The target is a head-tail connector protein from Clostridium. Its site is a mostly helical surface with a short loop, where nonpolar side chains lie among charged ones.

Target sequence: MAGTLFDRVKLALRIRNSAFDDDEVQPIIDACKMDLKLSNVNKAEDDDPLIQRAVILYAKGMFGYSEDSEKFMKAYEFQKASLSVSPDYNMKGGG

Starting minibinder, 64 residues: QESRISLASLSRRELRELLRAALFIARRYRRARARGQRDAARRFAPFFSRLPPEIQRFLARFDS

Predicted complex (target, then binder):
Amino acid sequence: MAGTLFDRVKLALRIRNSAFDDDEVQPIIDACKMDLKLSNVNKAEDDDPLIQRAVILYAKGMFGYSEDSEKFMKAYEFQKASLSVSPDYNMKGGG
Amino acid sequence: QESRISLASLSRRELRELLRAALFIARRYRRARARGQRDAARRFAPFFSRLPPEIQRFLARFDS
Repeated sequence: MAGTLFDRVKLALRIRNSAFDDDEVQPIIDACKMDLKLSNVNKAEDDDPLIQRAVILYAKGMFGYSEDSEKFMKAYEFQKASLSVSPDYNMKGGG
Repeated sequence: QESRISLASLSRRELRELLRAALFIARRYRRARARGQRDAARRFAPFFSRLPPEIQRFLARFDS
């Protein structure tokens, strides 16, 4: 389901056909997953709706270029904190 | 104020993945600054604040 998350992030950034540089969509997803891992969110599957929401909030907050970017980042931080204390997501790992 | 992750708690593979993500974000930060997008640059701060201090110092030298 990686293509589904990829396409949702691309759409969330208002990119329809190419040019938020398709080369950058996957690195944004990867950076978000690393940020989640740094907060003990170790299980981050692409088809998980809560992970998809977190990645979309992250992408909008980091690259949305709008007055709502700060609100998206705060929502992301809340989602991340919630996941970090959930046993389903914080399996033991090195981060 | 969020805790930082210790570098010692990461495997070698995890460290490589962390460095790759950190460098990607650092390049985006520099690009945003070069384009005059100050708000975008500020948005990267939460990611950097959680990085191990050694990596933060490396990235800070990268900007100077």

Structures and effects alike are computed rather than measured, with each effect drawn from a comparison of predicted interfaces. Every mutant alters the binder and is judged against the reference, the best design so far.

## Mutant 1

What does p.Arg43Ala do in helix 2, where the arginine hydrogen-bonds to the target's Gly61 backbone and touches its Ser69?

It is predicted to be harmful. No reliable pose emerges, perhaps because the starting design depends on those contacts.

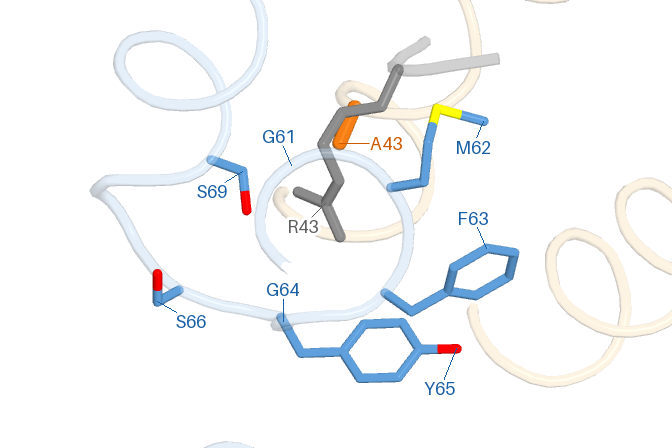
Close-up of p.Arg43Ala, old side chain gray and new orange, with target residues including Gly61 and Ser69 in blue. Dashes in these pictures mark polar contacts in a single prediction; only those that persist from model to model count as bonds in the text.

## Mutant 2

What about p.Leu10Phe + p.Arg43Ala, which removes the same arginine and enlarges a loop residue lacking steady target contact?

The pair ranks worse and cannot be placed confidently. Phe10 apparently does not compensate for the arginine.

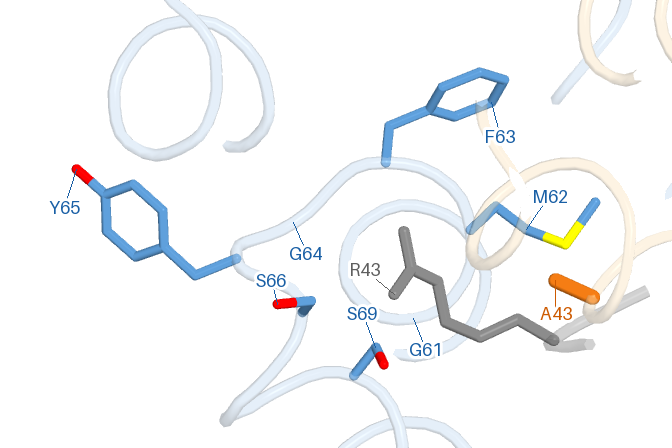
The p.Arg43Ala mutation near target Gly61 and Ser69.

## Mutant 3

How does p.Phe44Asn + p.Phe47Thr fare, when these helix 2 rings rest on target Met62 and Phe63, and on target Asp35, respectively?

It underperforms in silico, leaving the pose uncertain. Small polar side chains probably cover this surface poorly, though neither mutation is isolated.

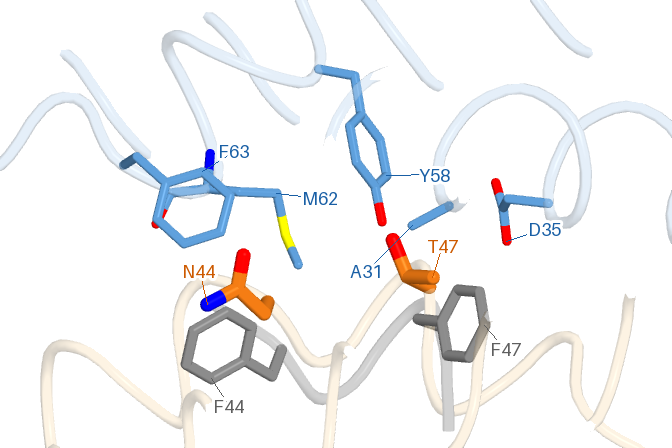
Overlay of p.Phe44Asn + p.Phe47Thr on the earlier pose, by target Asp35, Met62 and Phe63.

## Mutant 4

What follows from p.Ile5Met + p.Asp63Leu, changing a loop residue against target Leu38 and a helix 3 residue with no steady partner?

This mutant is superior by the score and becomes the reference. Met5 reaches target Lys37 as well as Leu38, while Leu63 stays unengaged. Methionine's longer reach may help, but either mutation could be responsible.

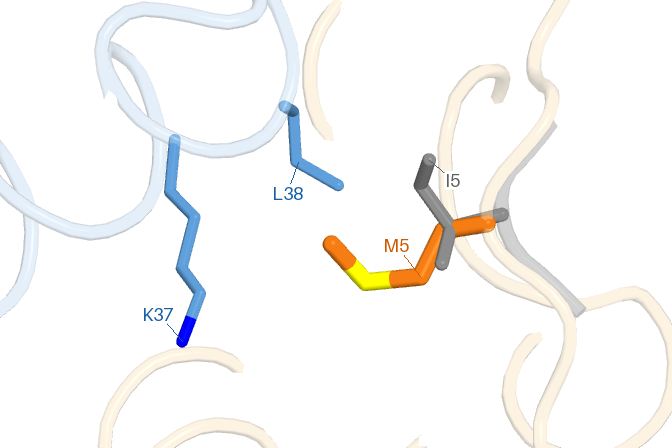
View of p.Ile5Met by target Lys37 and Leu38, with the old binder laid onto the new pose.

## Mutant 5

What happens with p.Arg35Met + p.Ala40Lys, in helices 1 and 2, where neither residue currently holds a steady target contact?

The pair ranks better and is carried forward. Lys40 grazes target Met62 and Phe63, Met35 finds no partner, and binder Glu14 loses its salt bridge to target Lys37. These contacts do not explain the gain.

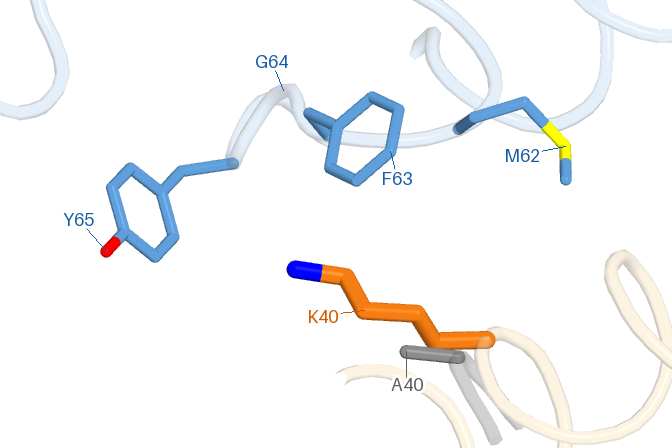
The p.Ala40Lys mutation beside target Met62, Phe63 and Gly64.

## Mutant 6

How about p.Arg43Met + p.Phe47Trp, where the arginine meets target Gly61 and Met62, and the ring covers target Met34, Asp35 and Leu38?

It is predicted to weaken binding greatly, and no dependable pose results. Methionine's side chain cannot donate a hydrogen bond, and tryptophan may be too bulky.

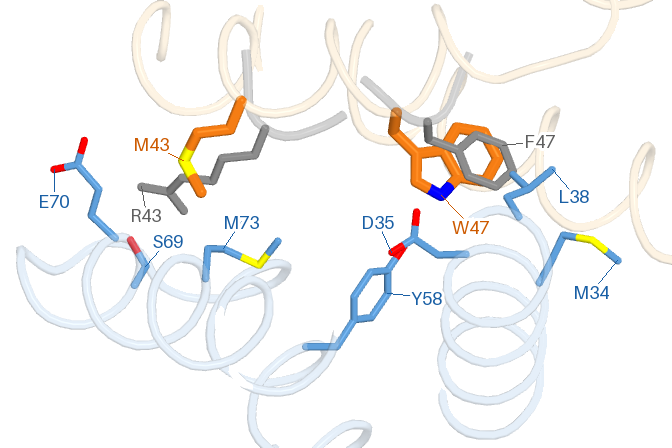
View of p.Arg43Met + p.Phe47Trp with target Met34, Asp35, Leu38 and Ser69.

## Mutant 7

What does p.Leu18Lys + p.Phe44His do, replacing a helix 1 contact with target Met34 and the ring on target Met62 and Phe63?

It ranks far worse, with its placement unresolved. Both mutations put polar groups against nonpolar partners, where shedding water is probably costly.

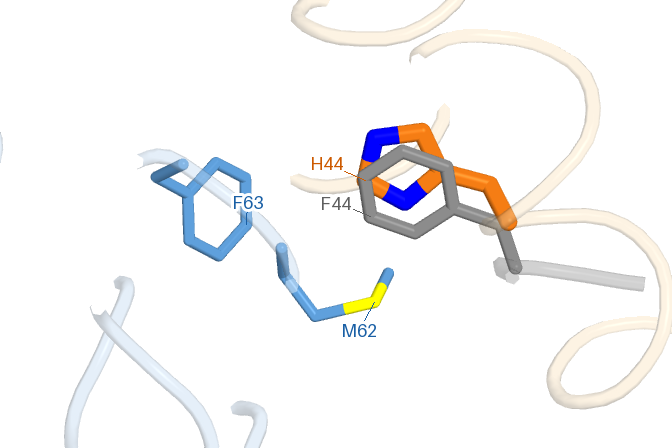
The p.Phe44His mutation against target Met62 and Phe63.

## Mutant 8

What comes of p.Leu10Phe + p.Arg28Ala, when the leucine has no steady partner and the helix 1 arginine salt-bridges target Glu24 and touches target Phe63?

The mutant outperforms the reference in silico and replaces it. Ala28 still meets target Phe63, Phe10 brushes target Lys37 and Leu38, and binder Glu14 regains its salt bridge. The arginine's charge seems dispensable, though neither mutation can take sole credit.

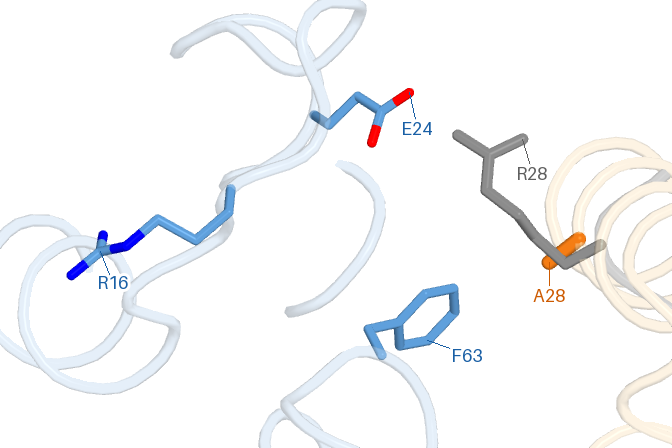
The p.Arg28Ala mutation with target Arg16, Glu24 and Phe63.

## Mutant 9

How does p.Lys40Ala + p.Phe44Tyr fare, with the lysine now hydrogen-bonded to the target's Gly64 backbone and the ring on its Met62 and Phe63?

It is inferior by the score. Ala40 loses contact, and Tyr44 bonds to the target's Met62 backbone but leaves Phe63. The new hydrogen bond apparently fails to repay those losses.

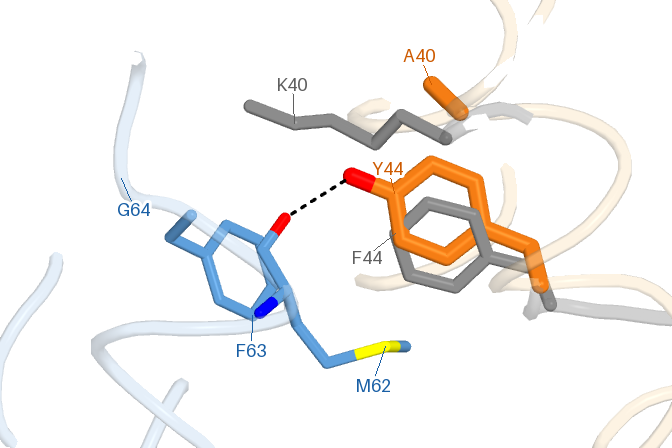
View of p.Lys40Ala + p.Phe44Tyr by target Met62, Phe63 and Gly64.

## Mutant 10

What about p.Phe10Leu + p.Phe44Arg, removing one ring that skims target Lys37 and Leu38 and another seated on target Met62 and Phe63?

The combination is predicted to be very harmful. Leu10 has no steady contact, while Arg44 keeps both partners and bonds to the Met62 backbone. A charge on this nonpolar patch is a plausible cost.

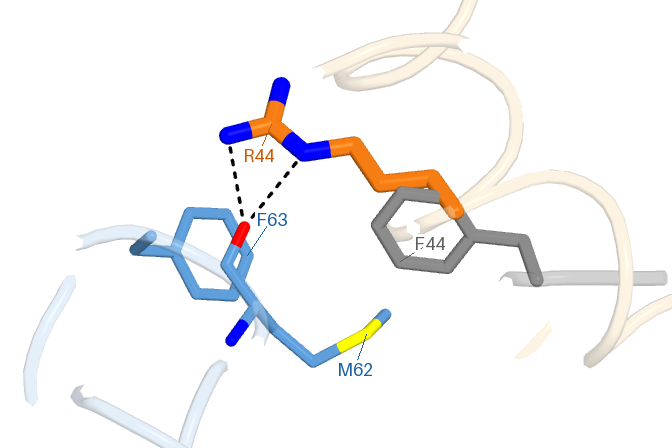
The p.Phe44Arg mutation at target Met62 and Phe63.

## Mutant 11

What is the effect of p.Glu14Val + p.Lys40Leu, where the helix 1 glutamate pairs with target Lys37 and the lysine bonds to target Gly64?

It underperforms badly in silico and yields no trustworthy pose. Neither new side chain can make those polar links, which may help orient the helices.

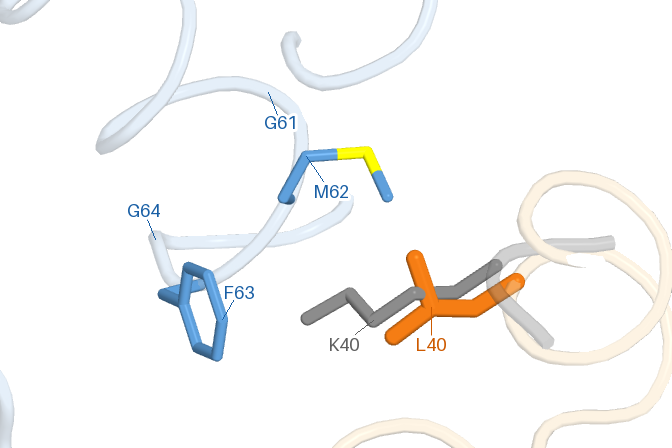
Overlay of p.Lys40Leu on the earlier pose, near target Met62 and Gly64.

## Mutant 12

How does p.Arg31Tyr + p.Arg50Gln compare, when Arg31 in helix 1 salt-bridges target Glu24, and Arg50 in helix 2 bonds to target Asp35 and Ser39, touches Leu38 and lies near Lys80?

It ranks worse. Tyr31 has no steady partner and Gln50 only grazes the arginine's neighbours, so lost hydrogen bonds may be the cause.

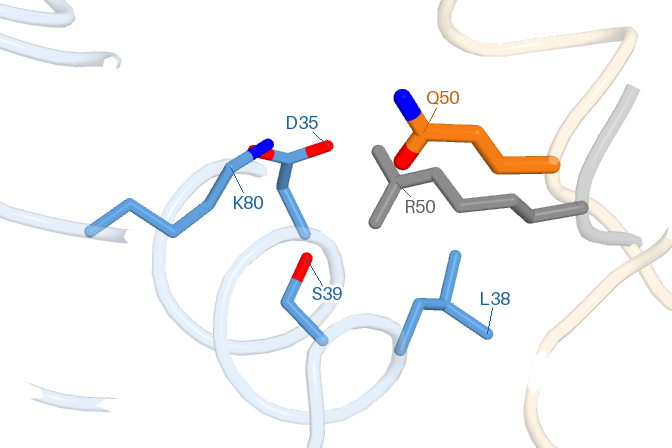
The p.Arg50Gln mutation among target Asp35, Leu38, Ser39 and Lys80.

## Mutant 13

What does p.Phe24Met do in helix 1, where the ring nestles among target Pro27, Ile28, Ala31 and Phe63?

This mutation alone is predicted to weaken binding sharply, and the pose becomes uncertain. A flexible chain probably cannot replace the broad, rigid ring.

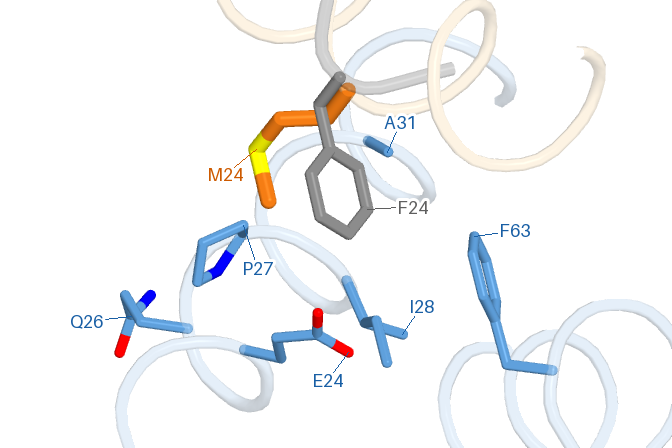
Overlay of p.Phe24Met on the earlier pose, by target Pro27, Ile28, Ala31 and Phe63.

## Mutant 14

And p.Leu18Ile + p.Phe24Val, which changes that same ring along with the contact on target Met34?

It is far inferior by the score, without a reliable placement. Valine is likely too short, and both new residues branch near the backbone, which helices tend to disfavor.

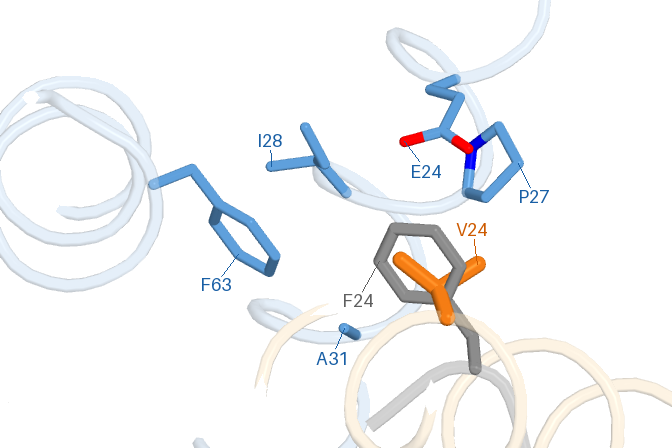
The p.Phe24Val mutation facing target Pro27, Ile28 and Phe63.

## Mutant 15

What happens with p.Arg31Met + p.Arg50Asn, replacing the arginines that salt-bridge target Glu24 and Asp35?

The pair is predicted to be harmless, ranking about level, and the reference stays. Met31 is unengaged, but Asn50 hydrogen-bonds to target Asp35 and Ser39. Those bonds, which glutamine misses, may matter more than positive charge.

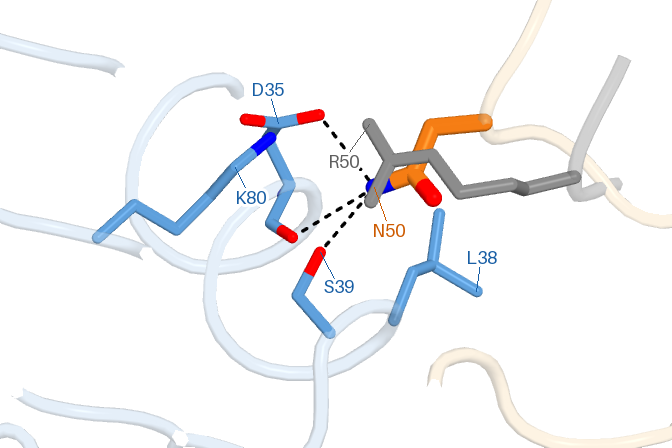
The p.Arg50Asn mutation beside target Asp35 and Ser39.

## Mutant 16

How about p.Phe44Leu + p.Arg50Leu, at the ring on target Met62 and Phe63 and the arginine bonded to target Asp35 and Ser39?

It ranks far worse. The pose shifts, with Leu44 just brushing the ring's partners and Leu50 skimming target Leu38. Helix 2 probably loses two holds at once.

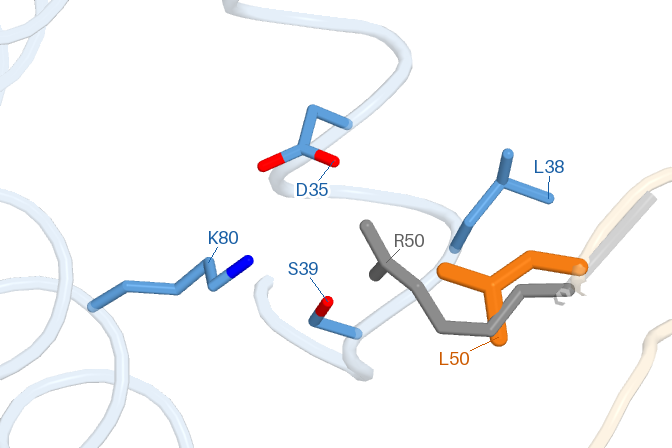
The p.Arg50Leu mutation near target Asp35, Leu38 and Ser39.

## Mutant 17

What follows from p.Arg43Leu + p.Phe44Arg, when the arginine now reaches target Gly61, Met62, Ser69, Glu70 and Met73, and the ring covers target Met62 and Phe63?

It is predicted to be very harmful, and no clear pose forms. Charge at position 44 is again a suspect, though not isolated.

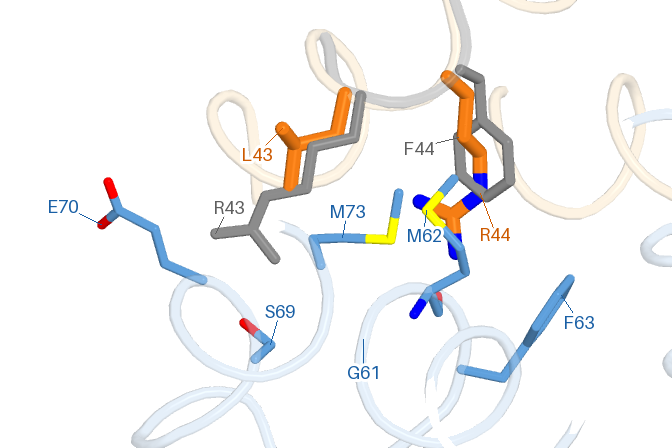
Overlay of p.Arg43Leu + p.Phe44Arg on the earlier pose, by target Met62, Phe63 and Ser69.

## Mutant 18

What does p.Phe24Trp do to the contact with target Pro27, Ile28, Ala31 and Phe63?

It underperforms in silico, though less severely than methionine. The tryptophan gains target Glu24 but loses Ala31, suggesting that a larger ring sits less snugly.

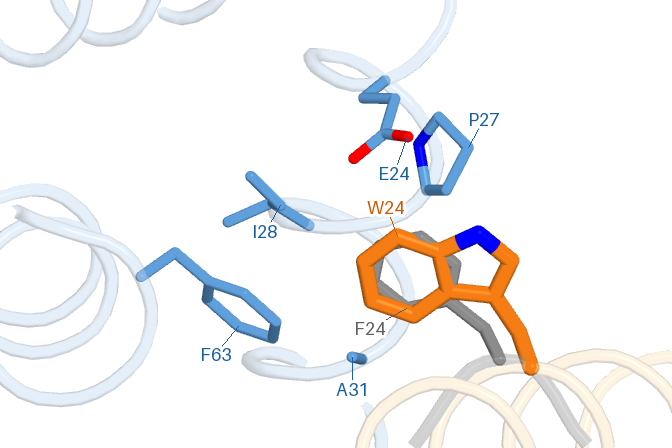
The p.Phe24Trp mutation with target Glu24, Pro27, Ile28, Ala31 and Phe63.

## Mutant 19

How does p.Arg43Ala fare in this reference, where the arginine bonds to target Gly61 and Ser69 and leans on Met62, Glu70 and Met73?

It is predicted to be helpful and is kept. Ala43 touches only target Met62, so the contacts do not explain the gain. The same mutation ranks worse in the starting design; perhaps binder Lys40 now secures the target's loop and makes the arginine unnecessary.

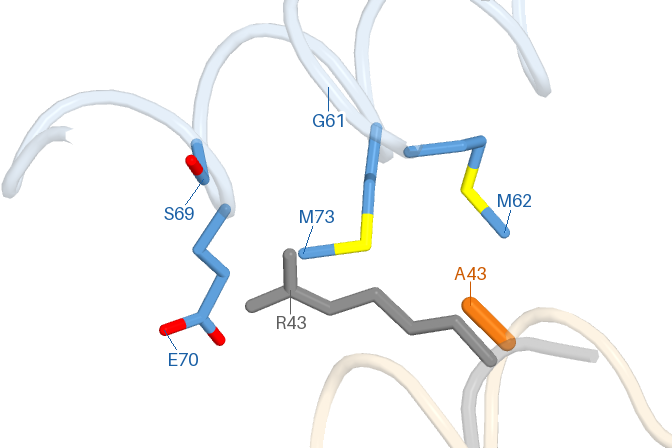
The p.Arg43Ala mutation by target Gly61, Met62, Ser69, Glu70 and Met73.

## What does this target want?

The best design is mutant 19, which ranks far better than the start and has a confidently predicted interface. It carries p.Ile5Met + p.Leu10Phe + p.Arg28Ala + p.Arg35Met + p.Ala40Lys + p.Arg43Ala + p.Asp63Leu.

Final sequence: QESRMSLASFSRRELRELLRAALFIARAYRRARAMGQRDKARAFAPFFSRLPPEIQRFLARFLS

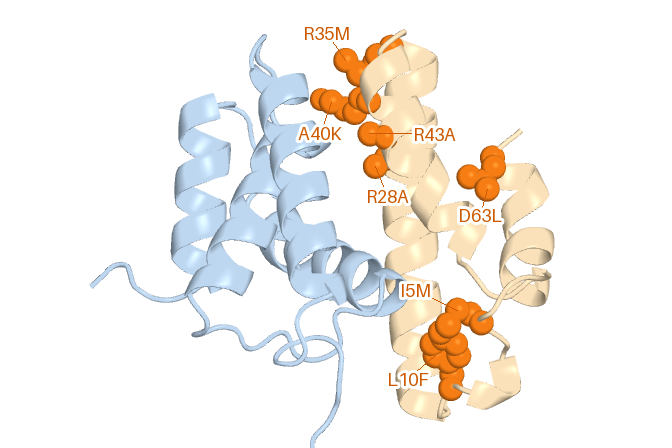
The final complex, target pale blue and binder pale orange, with side chains that differ from the start as orange spheres.

The predictions favor a nonpolar core with phenylalanine at binder position 24, against target Pro27, Ile28, Ala31 and Phe63. They also favor binder Phe44 on target Met62 and Phe63, and binder Leu18 and Phe47 around target Met34, although that evidence comes from paired mutations.

Around this core, the favored design pairs binder Glu14 with target Lys37, Lys40 with the target's Gly64 backbone, and Met5 with target Leu38. Binder position 50 appears to suit arginine or asparagine, both of which hydrogen-bond to target Ser39. Alanine serves at binder position 28, and at 43 once the other mutations are present.

The predictions argue against resizing the core rings, putting polar or charged groups in their place, or trading the polar links at binder positions 14, 40 and 50 for nonpolar side chains.